The target is HypA from Bacteroidota, a maturation factor that helps deliver nickel to hydrogenases.

Target sequence: MHELSVVTSIVKIVQQEVDKIKGKSVLELYLEIGKLSGVEMSSFYFVWPQCINGNILSNTKLFVEEPEGKARCAECETEFYIEKSFDSCPNCKSPFKEIIAGRELKIKKIIIK

The binder is a 76-residue minibinder. Starting sequence: MVIIDFENGEVYLIFEFKGKTYVVIFDRKYLGEDDELAEAIEMIEDEFFEDEEHMKEILLEEFGEMIKSIELRPLQ

Folding the sequences together gives this model.
């Protein structure tokens, strides 16, 4: 993957939004990328400067929140933080769960001049 | 300056008028409809207003459907 594809998609989406207001440049970009999103953040930060060169984000200050993974046990409904998708419930040890946070991959805010 | 806030569903236009900073808050649902929001922003940035009361009257009369609020930001 695909971190290259993720950043390229972000550039495209931001360009589309800026075009809707006939904006000229992006000062700041706020992203939310959850720890269960499938995005490797070290790779994301590595490709970012390469992908933004010469486009709408070339001079943009980037801010990223990385929400923790959170699940609800399907058996006992306990809510718990997880680091890996296969972690089991700490209360009843069930591997069956619903992911309720940590899969975010979205733009929170764009500041345009 | 324009801020698109996806969490709150708002678009903020921030501008100065006679030494004060104002924020016009639009509903984001108007973003991308017929360039209407883009045209409103351009008009506000280019428009001459006589004073604050006149500015608020014009903005609400012309763009009131899109505007959630007009706020004065504190200096500094």
């Amino acid at each position: 993957m695909h971190e290259l594809s993720v950043v390229t998609s972000i550039v495209k989406i931001v360009q589309q939004e800026v075009d809707k207001i006939k904006g000229k440049s992006v000062l700041e970009l706020y992203l939310e990328i959850g720890k269960l999103s499938g995005v490797e953040m070290s790779s994301f930060y590595f490709v970012w400067p390469q992908c933004i060169n010469g486009n709408i984000l070339s001079n943009t200050k980037l801010f990223v929140e990385e929400p923790e993974g959170k699940a609800r046990c399907a058996e006992c409904e306990t809510e718990f933080y997880i680091e890996k998708s296969f972690d089991s419930c700490p209360n009843c040890k069930s591997p069956f769960k619903e992911i309720i946070a940590g899969r975010e991959l979205k733009i929170k805010k764009i500041i345009i001049k | 300056m324009v801020i698109i806030d996806f969490e709150n569903g708002e678009v903020y236009l921030i501008f100065e008028f006679k030494g004060k900073t104002y924020v016009v808050i639009f509903d984001r649902k108007y973003l991308g409809e017929d360039d209407e929001l883009a045209e409103a922003i351009e008009m506000i940035e280019d428009e001459f207003f006589e004073d604050e009361e006149h500015m608020k009257e014009i903005l609400l009369e012309e763009f009131g459907e899109m505007i959630k609020s007009i706020e004065l930001r504190p200096l500094q």

The site comprises a target strand, I107 to I112, and a helix carrying E17, K20 and I21, followed by K22 in a loop. Every structure and outcome here is computed, not measured.

The binder's first strand pairs with the target strand through backbone hydrogen bonds from V2, I4 and F6, while its L31, A38 and I41 lie against target residues 20 to 22. Each mutant changes the binder and is compared with the working design, the best so far.

Q: How does binding shift, if at all, with M1N, D5Q and I41L?

A: Predicted binding falls sharply, and no reliable complex emerges. Binder M1 rests on target I111, and binder I41 on target I21. Polar asparagine and a reshaped side chain at 41 may spoil these hydrophobic contacts, though D5Q could contribute.

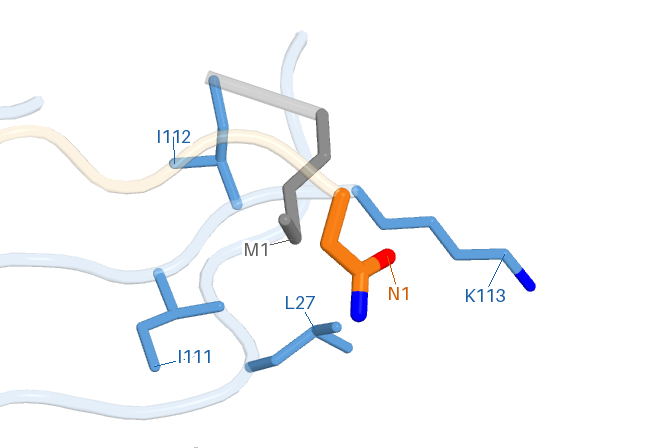
M1N near target I111, with the old side chain gray, the new one orange and target residues blue. Each close-up shows one of several predicted models, with close polar atoms joined by dashes; some don't hold up in repeat predictions, and the text doesn't count them.

Q: How does a mutant with D5E, D35F and A38S compare?

A: It probably underperforms by a wide margin, and its placement is uncertain. Both aspartates only graze target lysines, whereas binder A38 sits against target I21 and K22. Serine may be too polar there.

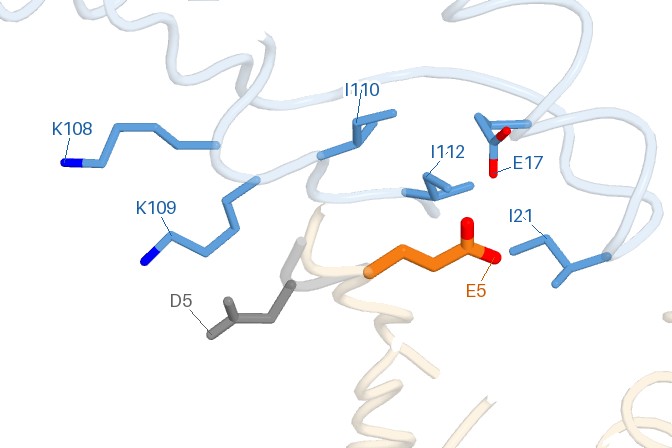
D5E, overlaid on the earlier pose, near target K108 and K109.

Q: Should D5W, E7D and L31G be carried forward?

A: No; they seem to undermine predicted binding badly, leaving no dependable pose. Glycine removes the side chain that meets target K20, aspartate shortens the binder's reach toward target K108, and tryptophan adds bulk. Any could matter.

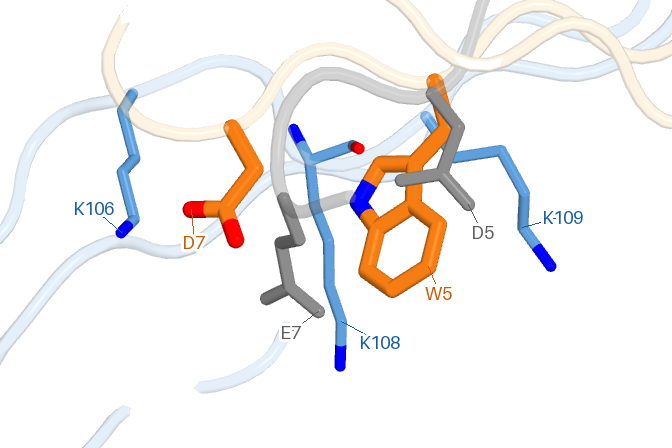
D5W and E7D with target K106, K108 and K109.

Q: Is the mutant with F6L, E16T and A40V a worse binder?

A: Yes, it is predicted to be far worse, with no trustworthy placement. Binder positions 16 and 40 make no lasting target contact, but the F6 ring nestles among target E17, I107, K108 and I110. Leucine may fill that space poorly.

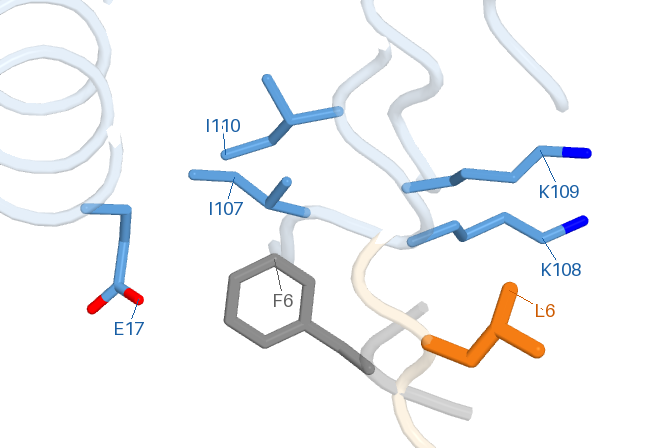
F6L, overlaid on the earlier pose, among target E17, I107, K108 and I110.

Q: With F6Y, F17L and I44V, should we expect improvement?

A: Yes, improvement is expected, and this becomes the working design. Binder Y6 keeps the ring's contacts and the backbone bond to target K108, and adds a hydrogen bond to target E17, which binder I4 stops touching. Tyrosine's hydroxyl suits a carboxylate and plausibly explains the gain, although F17L and I44V, both away from the target, may help too.

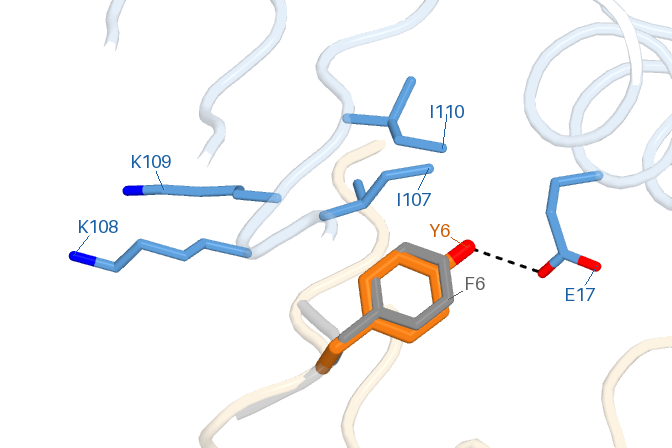
F6Y among target E17, I107, K108 and I110.

Q: Do I4K, L31Y and D35E impair binding?

A: Yes, predicted binding is severely impaired, and the binder docks differently. Its K4 makes backbone bonds to target I110 and I112, but rests on I111 instead of I112. Binder position 31 loses target K20, and position 35 loses the working design's salt bridge to target K22. A charge may be unwelcome among these isoleucines.

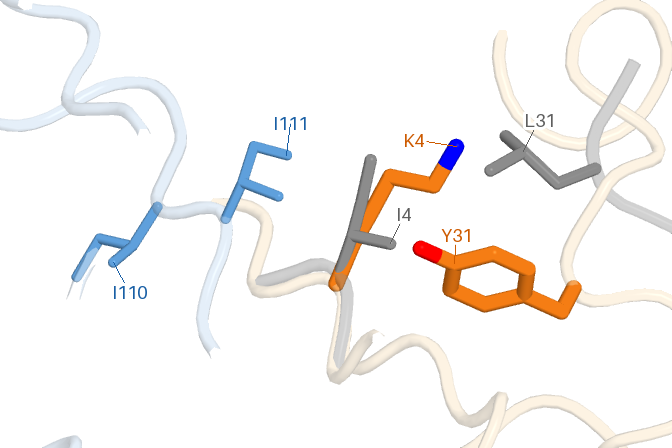
I4K and L31Y near target I110 and I111, with the old binder overlaid on the new pose.

Q: Which way does binding move with I4R, D5A and E45Q?

A: It moves steeply downward in the prediction, with no convincing complex. Binder D5 only brushes target K108, and E45 has no steady partner. Suspicion falls on arginine, which again puts a charge where isoleucine meets target I112.

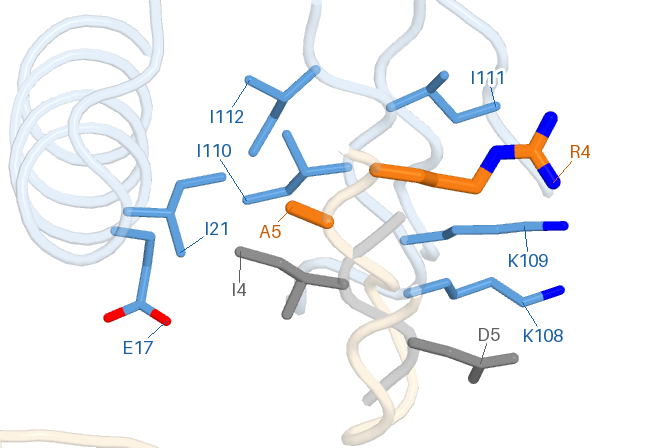
I4R and D5A, overlaid on the earlier pose, near target K108, I110 and I112.

Q: How do I4R, D5E and Y6L measure up to the working design?

A: They probably fall far short, and the pose is unresolved. The charge at binder position 4 returns, while leucine removes both the ring and the hydroxyl that reaches target E17. Two established contacts are at risk together.

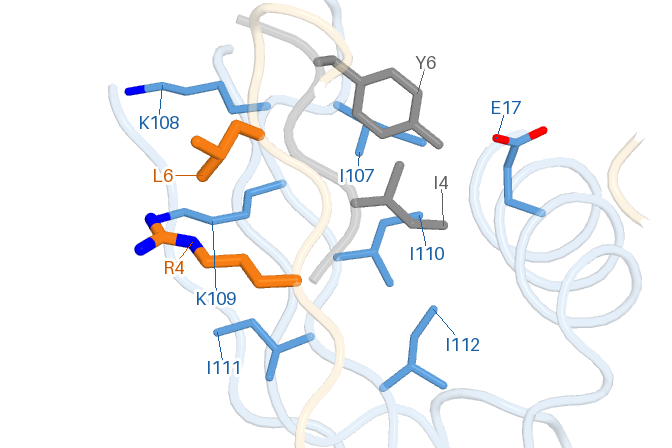
I4R and Y6L, overlaid on the earlier pose, near target E17, I110 and I112.

Q: Do I4V, E7D and L37P belong in the next round?

A: No; predicted binding suffers greatly. Binder V4 keeps the backbone bond to target I110 but no longer reaches I112. Binder D7 forms salt bridges with target K106 and K108, yet these do not rescue the mutant. Proline may distort the binder's first helix, where neighboring A38 loses target K22.

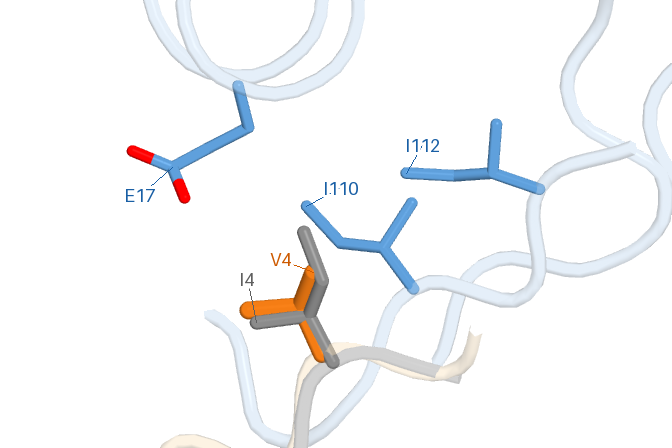
I4V with target E17, I110 and I112.

Q: Is binding worse with E7P, L31E and E45F?

A: Yes, much worse by prediction, and the binder finds no credible position. Proline removes the salt bridge to target K108 and constrains the binder's loop. Glutamate replaces the leucine lying against target K20, a contact that probably relies on lysine's hydrocarbon stem.

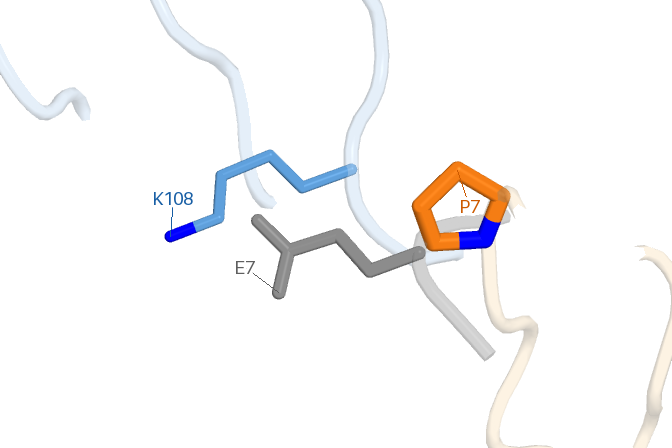
E7P, overlaid on the earlier pose, beside target K108.

Q: Would M1Y, D5Y and G32W improve the binder?

A: No, expect a large decline, with no reliable docking. Binder M1 lies against target I111, while binder D5 and G32 skim target K108 and K20. Large rings may crowd these spots, and replacing glycine may strain its loop.

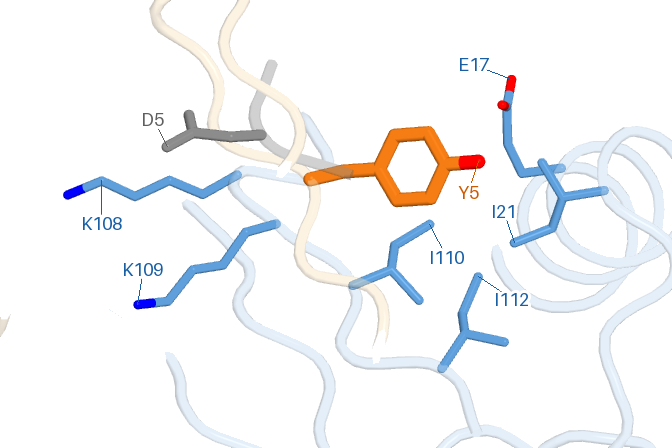
D5Y, overlaid on the earlier pose, near target K108 and K109.

Q: Do I4V, E7Y and L37K weaken binding?

A: Yes, the modelled loss is large. Valine again misses target I112, and binder Y7 trades the salt bridge with target K108 for a backbone bond. Binder L31 also loses target K20, and A38 loses target I21, so contact thins along both strand and helix.

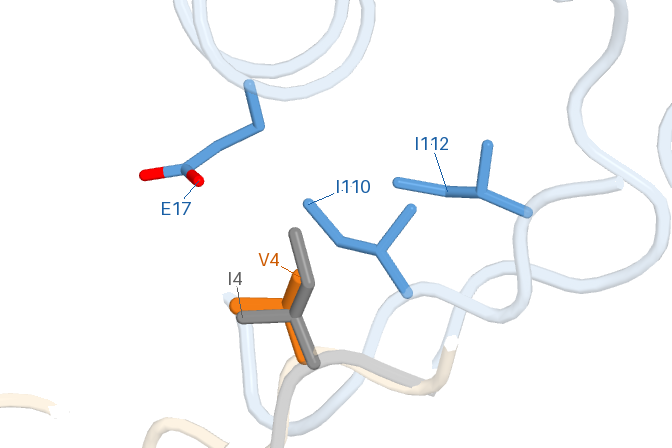
I4V beside target E17, I110 and I112.

Q: What happens to binding with V2W, D5W and E7D?

A: Predicted binding drops, and the pose shifts. Binder W2 leaves target I21 for L27, I111 and K113. Binder I3 takes over the contact with target I21 and the backbone bond to I112, W5 hydrogen-bonds to target E17, and D7 makes its salt bridge with target K106. The strand appears to slip by one residue, and the new contacts evidently do not compensate.

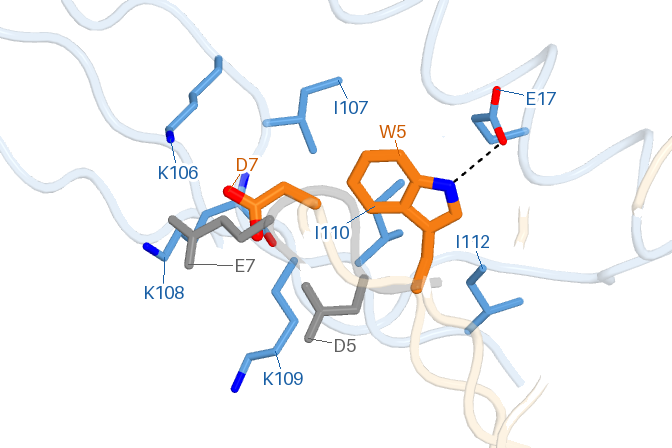
D5W and E7D near target E17, K106 and K108, with the old binder overlaid on the new pose.

Q: How do Y6W, L31F and E45D fare against the working design?

A: They probably underperform it. Binder W6 keeps the ring contacts and adds target K109, but loses the hydrogen bond to target E17. Binder F31 touches target K20 and I21, while A38 loses I21 and K22. Larger rings reach further, perhaps at the cost of a precise fit.

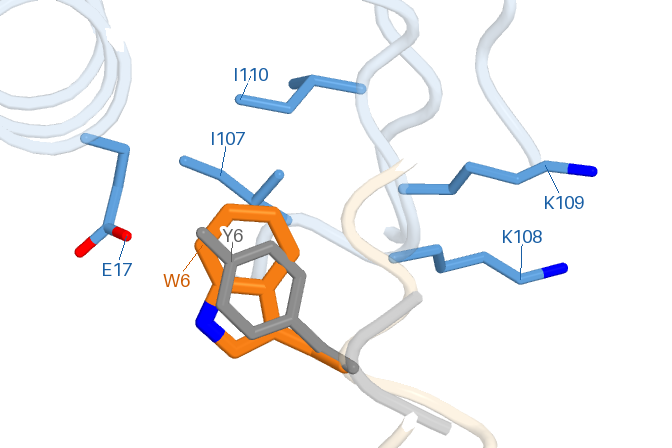
Y6W among target E17, I107, K108, K109 and I110.

Q: Should we keep L31P, L37V and E61D?

A: No; they seem to reduce predicted binding. Binder P31 loses target K20, V37 still only grazes target I21, and D61 stays off the interface. Binder R28 gains a salt bridge to target E17 but approaches the like-charged target K20, perhaps offsetting that gain.

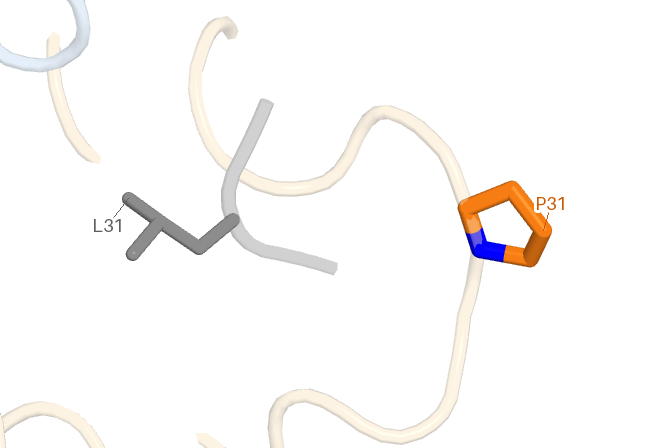
L31P, with the old binder overlaid on the new pose and no target residue close enough to draw.

Q: Is the mutant with V2Y, L31D and A38D weaker?

A: Yes, it is predicted to be far weaker. The pose shifts and all three positions lose their target contacts, including the backbone bond to target I112. Aspartates might seem suited to target K20 and K22, but neither forms a salt bridge.

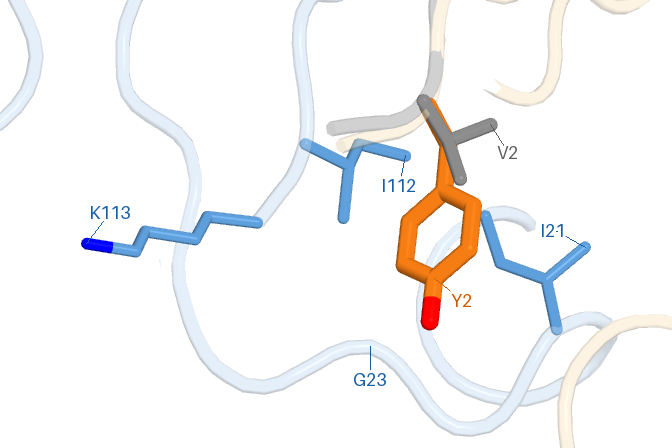
V2Y near target I21, I112 and K113.

Q: Should L31E, D46N and L72E bring an improvement?

A: No, expect a decline. Binder E31 gives up target K20 and sits near target E17, where like charges probably repel. Binder R28 again pairs with target E17 while nearing K20. The other two mutations lie off the interface.

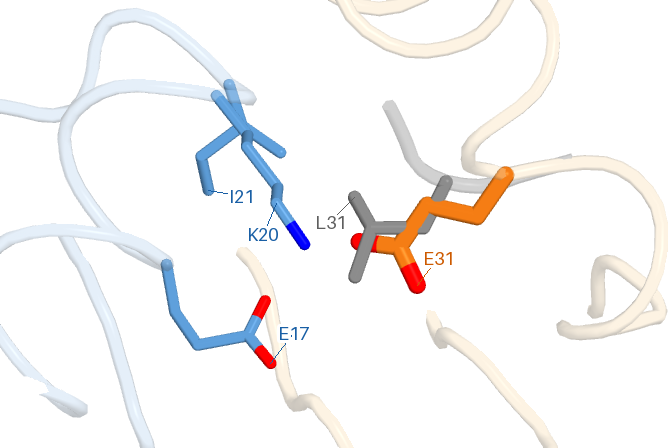
L31E with target E17, K20 and I21.

Q: Do K56R, E57K and L75P impair binding?

A: No, they improve predicted binding, and this becomes the working design. Binder positions 56 and 57 lie in the second helix and 75 in a loop near the chain's end. None touches the target steadily before or after, so the contacts do not explain the gain.

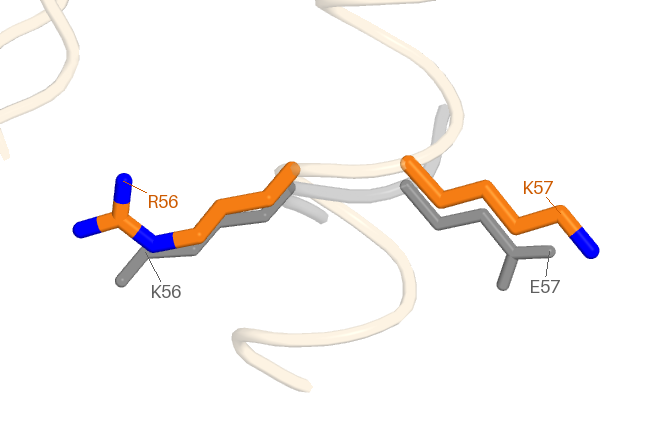
K56R and E57K, with no target residue close enough to draw.

Q: How does binding respond to V2A, Y6W and E7K?

A: It is predicted to fall a long way. Binder A2 keeps its backbone bond to target I112 but loses I21, and W6 again lacks the hydrogen bond to target E17. Binder K7 replaces the salt bridge with a glancing, like-charged approach to target K108.

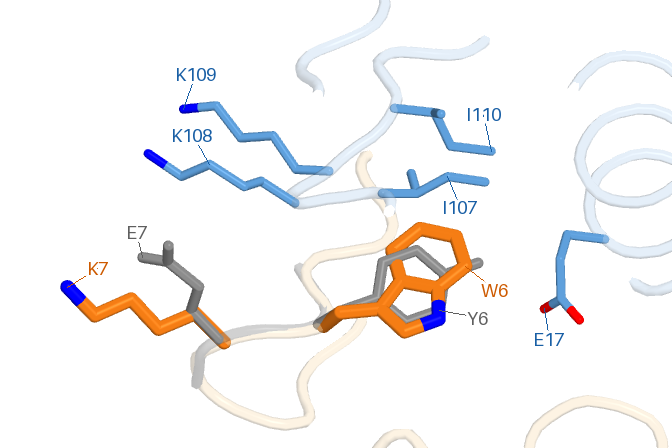
Y6W and E7K near target E17, I107, K108 and I110.

The best design overall carries F6Y, F17L, I44V, K56R, E57K and L75P. It is predicted to bind far better than the start, with a confidently modelled interface.

Final sequence: MVIIDYENGEVYLIFELKGKTYVVIFDRKYLGEDDELAEAIEMVEDEFFEDEEHMRKILLEEFGEMIKSIELRPPQ

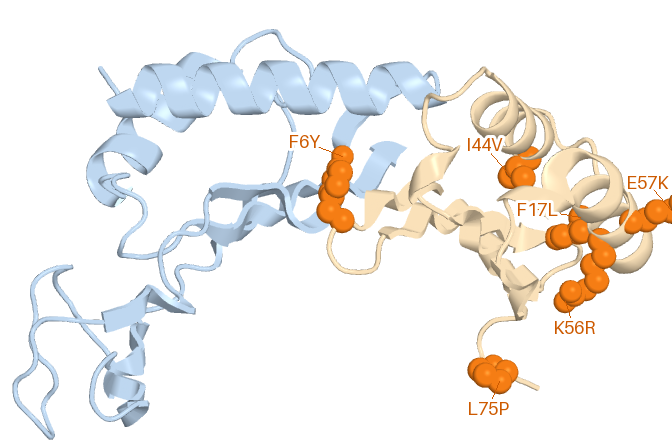
The final complex, with the target pale blue, the binder pale orange and side chains that differ from the start as orange spheres.

What does this target want? Since mutations come in groups, individual preferences remain inferences. The predictions favor a binder strand paired with target K108, I110 and I112, carrying hydrophobic M1, V2, I3 and I4 against the target's isoleucines. They favor tyrosine at binder position 6, offering both a ring and a hydrogen bond to target E17, and glutamate at 7 to meet target K108. Against target K20, I21 and K22, they favor nonpolar binder side chains: L31, a small A38, and I41.

They disfavor a bulkier or smaller residue at binder position 2, a positive charge or shorter chain at 4, leucine or tryptophan at 6, and acids at 31 or 38, however inviting the target's lysines look.